A tyrosine in the extended, basic N-terminal segment of Thermotoga petrophila large ribosomal subunit protein uL16 was the most distinctive residue of the site, touched by both helices and one strand of a 77-residue minibinder.

Target sequence: MLMPRRVKYRKQQRGRMKGKAKGGTFVQFGEWGLKALEPAWITAQQIEACRIAMLRAMKRSGKIWIRIFPDKPYTKKPPESRMGKGKGNVEGWVAVVKPGKILFEVAGVDEETAHEALRYAASKLPIATKVVPRHHIGGEAV

Starting binder: EEDEDEDLDFSKMTVIELVQLIKMIVKSDKSEETKKKRIARYVKQIKKKISKNEEIVINIDIDDDGEIEVYIEIEIN

Co-folded model of the target and the binder:
Amino acid sequence: MLMPRRVKYRKQQRGRMKGKAKGGTFVQFGEWGLKALEPAWITAQQIEACRIAMLRAMKRSGKIWIRIFPDKPYTKKPPESRMGKGKGNVEGWVAVVKPGKILFEVAGVDEETAHEALRYAASKLPIATKVVPRHHIGGEAV
Amino acid sequence: EEDEDEDLDFSKMTVIELVQLIKMIVKSDKSEETKKKRIARYVKQIKKKISKNEEIVINIDIDDDGEIEVYIEIEIN
Repeated sequence: MLMPRRVKYRKQQRGRMKGKAKGGTFVQFGEWGLKALEPAWITAQQIEACRIAMLRAMKRSGKIWIRIFPDKPYTKKPPESRMGKGKGNVEGWVAVVKPGKILFEVAGVDEETAHEALRYAASKLPIATKVVPRHHIGGEAV
Repeated sequence: EEDEDEDLDFSKMTVIELVQLIKMIVKSDKSEETKKKRIARYVKQIKKKISKNEEIVINIDIDDDGEIEVYIEIEIN
């Protein structure tokens, strides 16, 4: 049942994550995905831009999965002898992406719309990518 | 520790950065009560920033080694 709340937080139980698509090199959730062809550090701001671009392309229906997450803190300039002042030592966050990583997935729209959405997301990224379909790799979802 | 959360300027943060705060608090050794309060605060801020036709599910999976995987599911209505 969809609640009136537009944001849900869900924490999964421990010990049940083994066998998930760790590494995330193939489309797992959607019908189409965007695969990285080059390594990169992708900033949180770049991922946000991708989210907005896909939302615009998909308009009124469908689903999007964001499969990368900016876990790596990034400092613009190392402090030589200077400590941060109340803002911590983090200038930003990046996702470390390797070639073959699925970055985003979409579903619930026709093929033309799915490709457009993923291409708009790709335009926000600093690397070459490829739109790929979901293929039959059974057993991983169970 | 708890005053660090009150120093944040949410108006300048993206949705993705707010989800990062949720991941950080989940990973921390703070009490469950503190985690619940901070997560609720961050979720409220995300609600302010998402599009009107956007519904977001923030999924946090924790494995046996304590490693955390985050993925974001967006439904468009």

Every structure and binding verdict came from a computed interface, not from measurement.

Around this residue, Tyr9, the target backbone paired with the binder's first strand. The second strand paired with target Gly62, Ile64 and Ile66, and the first helix lay against target Glu48, Phe69 and Trp93. Each mutant was made from, and compared with, the best design so far, termed the template. All replacements were in the binder.

## Mutant 1

Ile60→Met + Tyr71→Leu improved predicted binding over the starting design. Met60 kept the contact with target Tyr9 and the backbone hydrogen bonds to Arg10 and Gln12, while Leu71 still met target Phe29. Elsewhere on the strands, binder Ile58 gained target Tyr9 and binder Ile72 gained target Phe69. The pair may have let the strands settle more closely around these rings. Both replacements were carried forward.

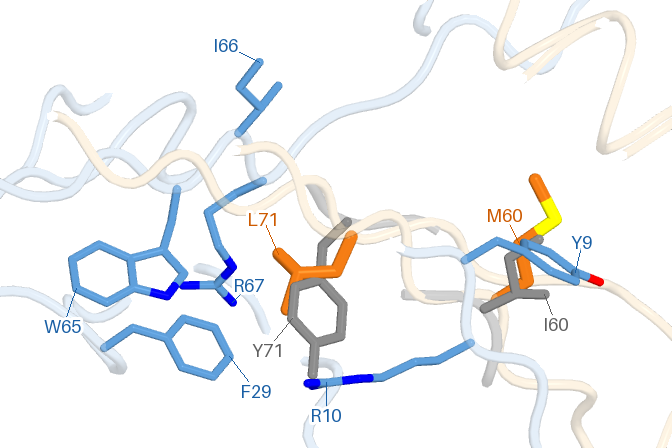
Ile60→Met + Tyr71→Leu near target Tyr9, Phe29 and Trp65, with old side chains gray, new ones orange and target residues blue. Each close-up shows one of several predicted models, with close polar atoms joined by dashes; the text follows the consensus of the predictions, so the two can differ.

## Mutant 2

Ser51→Ala + Asn59→His moved predicted binding essentially nowhere. Loop residue 51 bonded to target Arg6 through its backbone, which alanine could do equally well, and strand residue 59 only grazed target Arg10 in either form. A salt bridge appeared between binder Glu73 and target Lys63 without evident benefit. The template was retained.

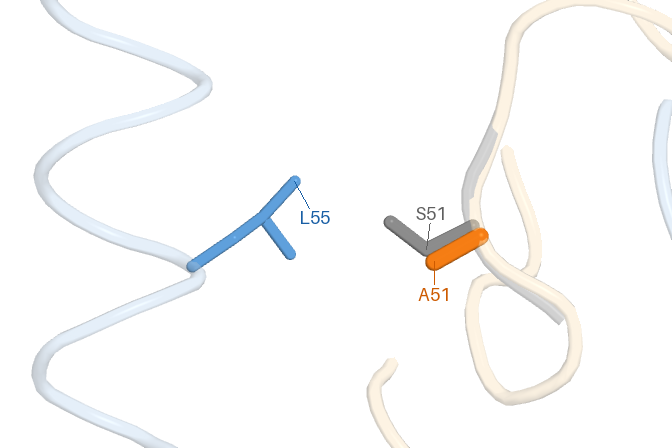
Ser51→Ala with target Leu55.

## Mutant 3

Under Glu6→Lys + Glu17→Asp + Lys47→Ala + Glu69→Asp, modelled binding was far worse. No reliable complex emerged, so no new contacts could be read. In the template, Glu17 had bonded to target Gln45, Lys47 had rested on target Val7 and Glu69 on target Lys22, while Glu6 had no regular partner. Shortening these contacting side chains together may have been costly, but the cause remained unresolved and the mutant was discarded.

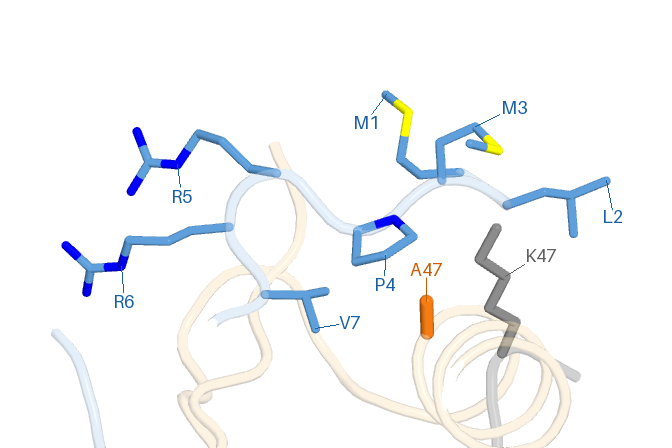
Lys47→Ala beside the target segment from Met1 to Val7.

## Mutant 4

Asp63→Pro + Ile72→Val yielded a binder expected to grip less firmly than the template. Val72, on the second strand, held on to target Ile66 but lost Phe69, and Pro63 newly touched target Arg16. Proline lacks a backbone hydrogen-bond donor and may have disturbed the first strand, or valine may have filled its space less well. Neither replacement was kept.

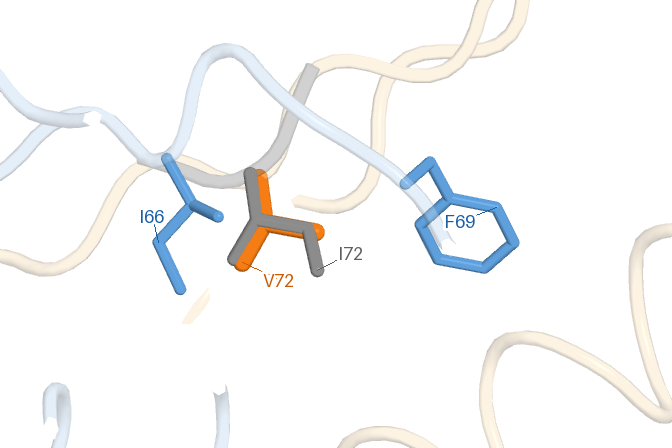
Ile72→Val with target Ile66 and Phe69.

## Mutant 5

Glu6→Tyr + Ile56→Glu + Asp64→Gln + Ile76→Val was a large predicted regression. Glu56 formed a salt bridge with target Arg51 but gave up the strand pairing with Arg6 and Lys8. Val76, at the end of the second strand, no longer reached target Leu55, Met58 or Ile64. Loop residues Tyr6 and Gln64 had no lasting contacts, so the loss of anchorage on both strands was the likelier cause. The template stood.

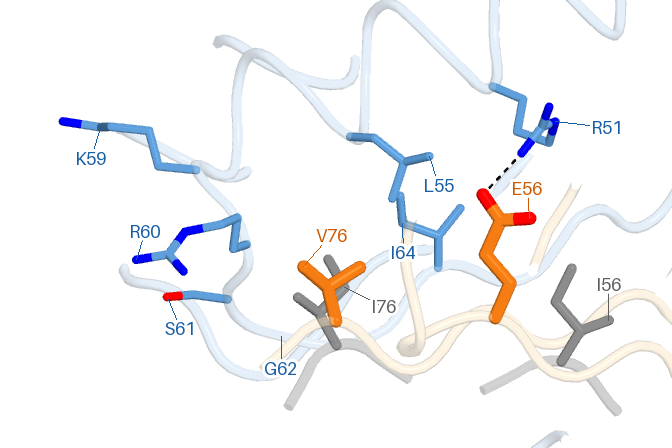
Ile76→Val + Ile56→Glu with target Arg51, Leu55 and Ile64.

## Mutant 6

Leu8→Ile + Val15→Leu + Ile56→Glu + Ile62→Leu pushed computed binding downward. Glu56 again bridged to target Arg51, this time losing the pairing with Lys8 but not Arg6. Leu62 kept its backbone bond to target Gln12 but left Lys11 and Gln13. Leu15 stayed against target Arg51, and Ile8 remained outside the interface. The recurrence suggested, without proving, that a charge at position 56 drew the strand away from its partner. The mutant was dropped.

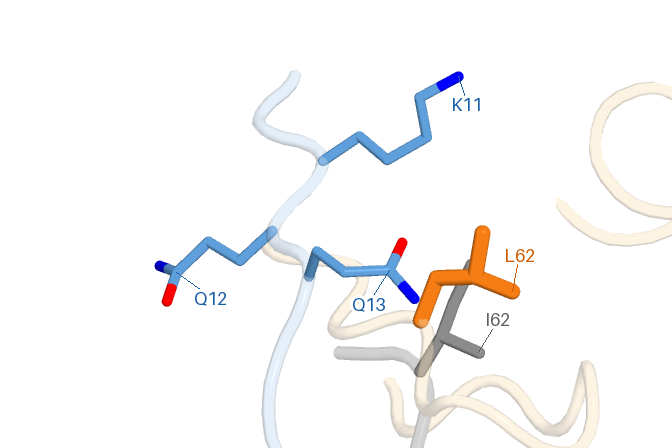
Ile62→Leu with target Lys11, Gln12 and Gln13.

## Mutant 7

With Thr14→Pro + Ile50→Gln + Met60→Asp + Ile76→Glu, predicted binding was far worse. The binder could not be placed with confidence. Previously, Met60 had lain against target Tyr9 and Ile76 against target Leu55 and Met58, surfaces where a carboxylate would probably shed water without compensation. The loop replacements, at former contacts with target Glu48 and Arg6, could also have contributed. None was adopted.

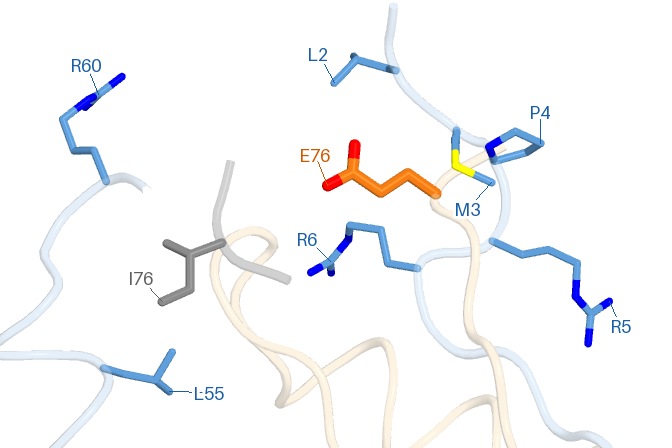
Ile76→Glu, with the mutant laid onto the template's pose and target Leu2 to Arg6, Leu55 and Arg60 drawn.

## Mutant 8

Lys23→Tyr + Val43→Met + Lys47→Glu + Lys52→Glu gave a binder predicted to grip more firmly than the template. In the second helix, Val43 and Lys47 had touched only target Val7. The longer Met43 also reached target Pro4, Lys8 and Tyr9, while Glu47 formed a salt bridge with target Arg6 and hydrogen bonds to the backbone of Arg5 and Arg6. An acid plausibly suited this basic segment better than lysine had.

In the first helix, Tyr23 lay against target Phe69 and Asp71, giving up lysine's salt bridge to the latter. Glu52 remained peripheral. Credit could not be assigned to any one replacement, and all four entered the new template.

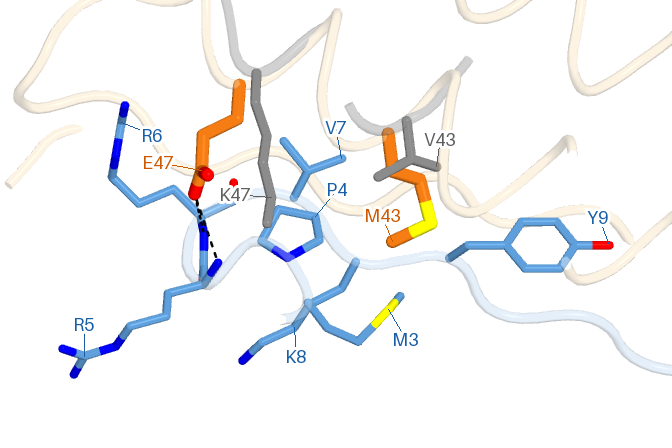
Lys47→Glu + Val43→Met along the target segment from Met3 to Tyr9.

## Mutant 9

Thr14→Asn + Glu55→Trp + Ile72→Tyr + Asn77→Asp marked a steep regression in modelled binding. The contacts explained this poorly: Asn14, Tyr72 and Asp77 kept their predecessors' partners, and Trp55 spread from target Arg6 to Pro4, Arg5 and Lys8. Binder Met43 and Glu47 did lose target Pro4, so the indole may have competed with the second helix, and tyrosine may have been too bulky beside target Ile66. The template was unchanged.

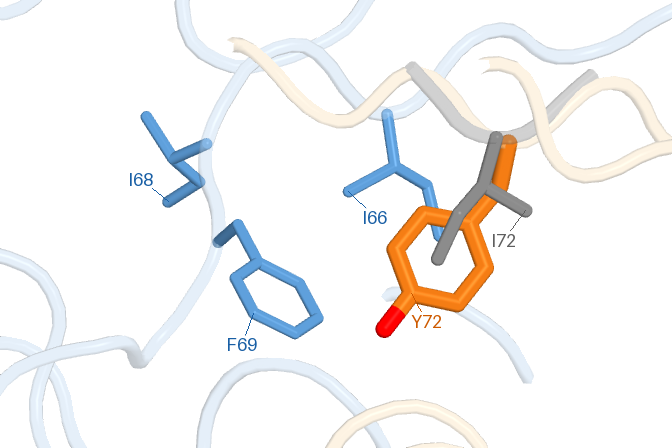
Ile72→Tyr with target Ile66, Ile68 and Phe69.

## Mutant 10

Val19→Leu + Asp63→Ile left predicted binding about where it was. In the first helix, leucine met target Phe69 as valine had, preserving an aliphatic contact with the ring. Strand residue 63 lost only a glancing contact with target Gly15. Neither replacement was carried forward.

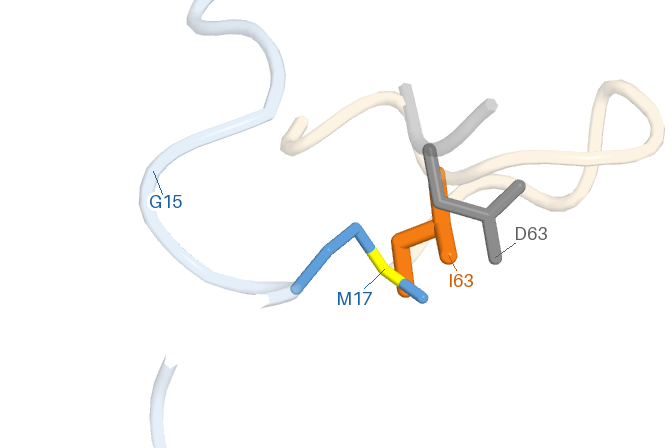
Asp63→Ile with target Gly15 and Met17.

## Mutant 11

Under Glu17→Asp + Ile62→Val, computed binding was essentially unaffected. The shorter Asp17 lost the hydrogen bond from the first helix to target Gln45, which therefore seemed dispensable. Val62, β-branched like isoleucine, preserved both the packing against target Lys11 and Gln13 and the backbone pairing. The template remained in place.

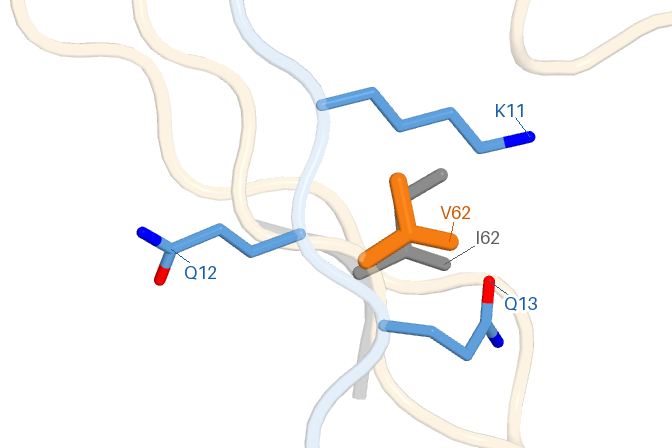
Ile62→Val with target Lys11, Gln12 and Gln13.

## Mutant 12

Thr14→Asn + Glu55→Asp + Asn59→His + Ile62→Glu produced a binder expected to hold about as firmly as the template. Asn14 still met target Glu48, Asp55 formed a salt bridge with target Arg6, and His59 stayed marginal. Glu62 hydrogen-bonded to target Tyr9 and paired with Arg10 and Gln12 instead of Gln12 and Arg14. Binder Ile58 and Met60 also found partners earlier in the target chain, suggesting a shifted strand register, while binder Ile22 and Ile39 lost target Tyr9. Gains and losses may have cancelled, and the template was kept.

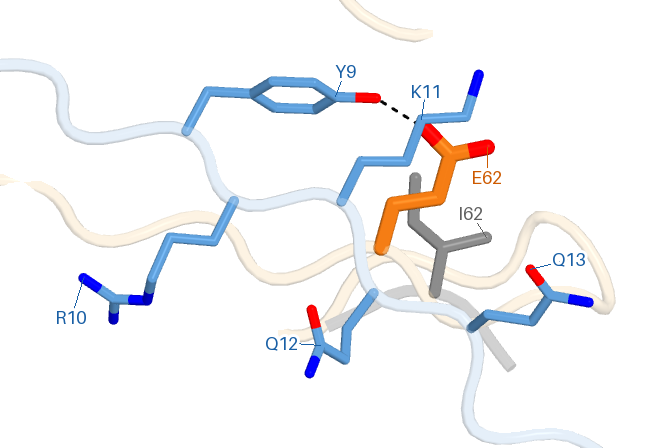
Ile62→Glu beside the target segment from Tyr9 to Gln13.

## Mutant 13

Gln20→Ile + Met43→Gln + Glu47→Gln + Asn59→His brought no clear change in predicted binding. Ile20 added target Pro70 to its contacts with Phe69 and Trp93. Gln43 covered less of the target than methionine but bonded to the Val7 backbone, and Gln47 lost the salt bridge to target Arg6 while still bonding to its backbone. His59 again did little. Either the salt bridge was not essential or the new contacts compensated for it. The mutant was not adopted.

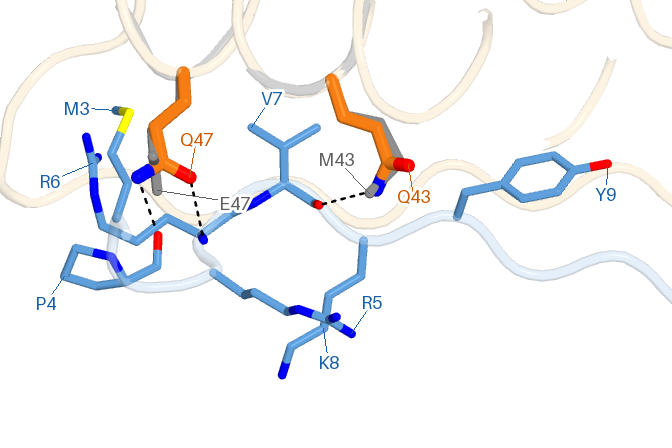
Glu47→Gln + Met43→Gln along the target segment from Met3 to Tyr9.

## Mutant 14

Glu52→Pro + Asn77→Gln shifted modelled binding in neither direction appreciably. Before and after, these loop positions merely brushed target Arg6 and Arg60, respectively, so their side chains probably had little to contribute. The template stood.

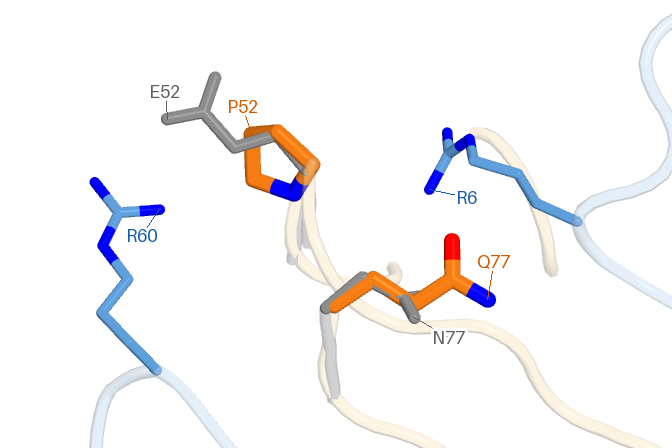
Glu52→Pro + Asn77→Gln with target Arg6 and Arg60.

## Mutant 15

With Thr14→Ser + Ile22→Val, predicted binding was much the same. Each side chain lost one carbon, yet Ser14 still met target Glu48 and Val22, in the first helix, still reached target Tyr9. The extra bulk was apparently unnecessary, but its removal offered no gain and the template was retained.

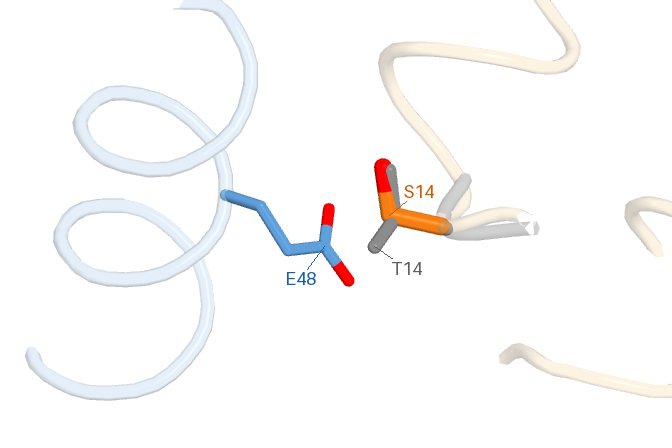
Thr14→Ser with target Glu48.

## Mutant 16

Glu47→Asp + Ile72→Leu yielded a predicted grip comparable to the template's. Asp47 lost target Val7 but kept the salt bridge to Arg6. Leu72 remained paired with and packed against target Ile66, although it no longer touched Phe69. Valine had lost the same contact in mutant 4, so that loss alone was unlikely to explain the earlier decline. Neither replacement was kept.

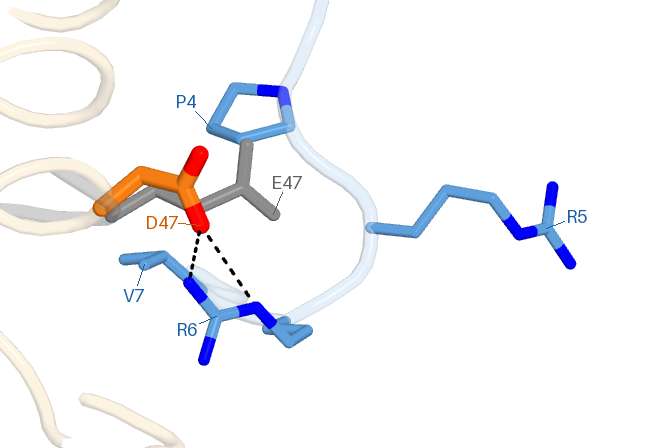
Glu47→Asp with target Pro4, Arg5, Arg6 and Val7.

## Mutant 17

Val15→Gln + Glu52→Gln + Asp61→Tyr + Ile76→Leu amounted to no real change in computed binding. Gln15 stayed on target Arg51, Gln52 remained marginal, and Tyr61 gained packing against target Gln12 and Arg14. Unlike valine, Leu76 still reached target Leu55 and Met58, consistent with a need for nonpolar reach at this position. Losses elsewhere, including the salt bridge from binder Glu54 to target Arg51, may have offset the gains. The template was not replaced.

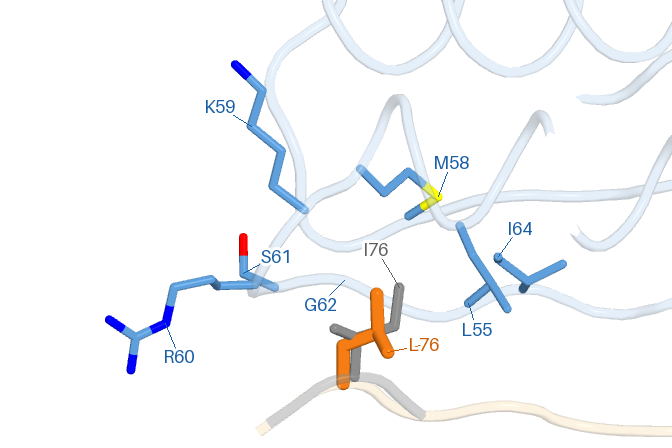
Ile76→Leu with target Leu55, Met58, Ser61 and Gly62.

## The resulting design and the target's preferences

The best design overall was mutant 8, which carried Lys23→Tyr + Val43→Met + Lys47→Glu + Lys52→Glu + Ile60→Met + Tyr71→Leu. Its interface was modelled with confidence, and its predicted binding was far better than that of the starting design.

Final binder: EEDEDEDLDFSKMTVIELVQLIYMIVKSDKSEETKKKRIARYMKQIEKKISENEEIVINMDIDDDGEIEVLIEIEIN

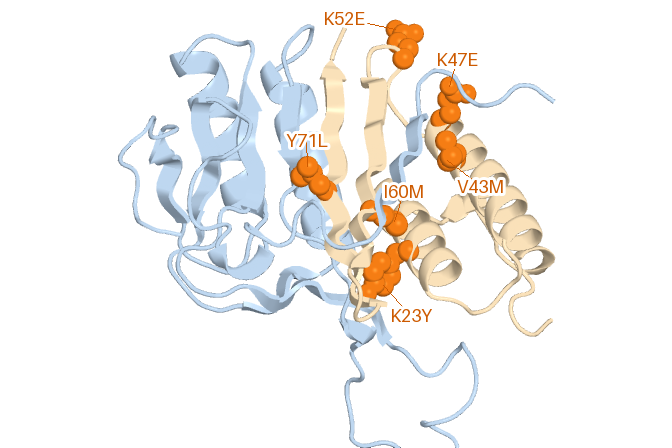
The final complex, with the target pale blue, the binder pale orange and side chains that differ from the start as orange spheres.

The predictions favored a binder that paired with the target backbone along two strands, through binder positions 56, 58, 60 and 62 on one and 72, 74 and 76 on the other. Nonpolar side chains accompanied this pairing: isoleucine at 56, methionine at 60 against target Tyr9, and isoleucine or leucine at 72 and 76, facing target Ile66 and the Leu55 and Met58 patch, respectively. On the helices, the favored combination placed tyrosine at 23 against target Phe69, with methionine at 43 and an acid at 47 along the basic N-terminal segment, although glutamines at 43 and 47 were tolerated in one mutant.

The predictions disfavored mutants with acids at binder positions 56, 60 or 76, valine at 76, large aromatics at 55 and 72, proline at 63 together with valine at 72, or alanine at 47. Each came with other replacements, so these cautions remained inferences. Peripheral positions such as 52, 59 and 77 accepted change with little predicted effect, and additional contacts brought no evident advantage when they came at the expense of strand pairing.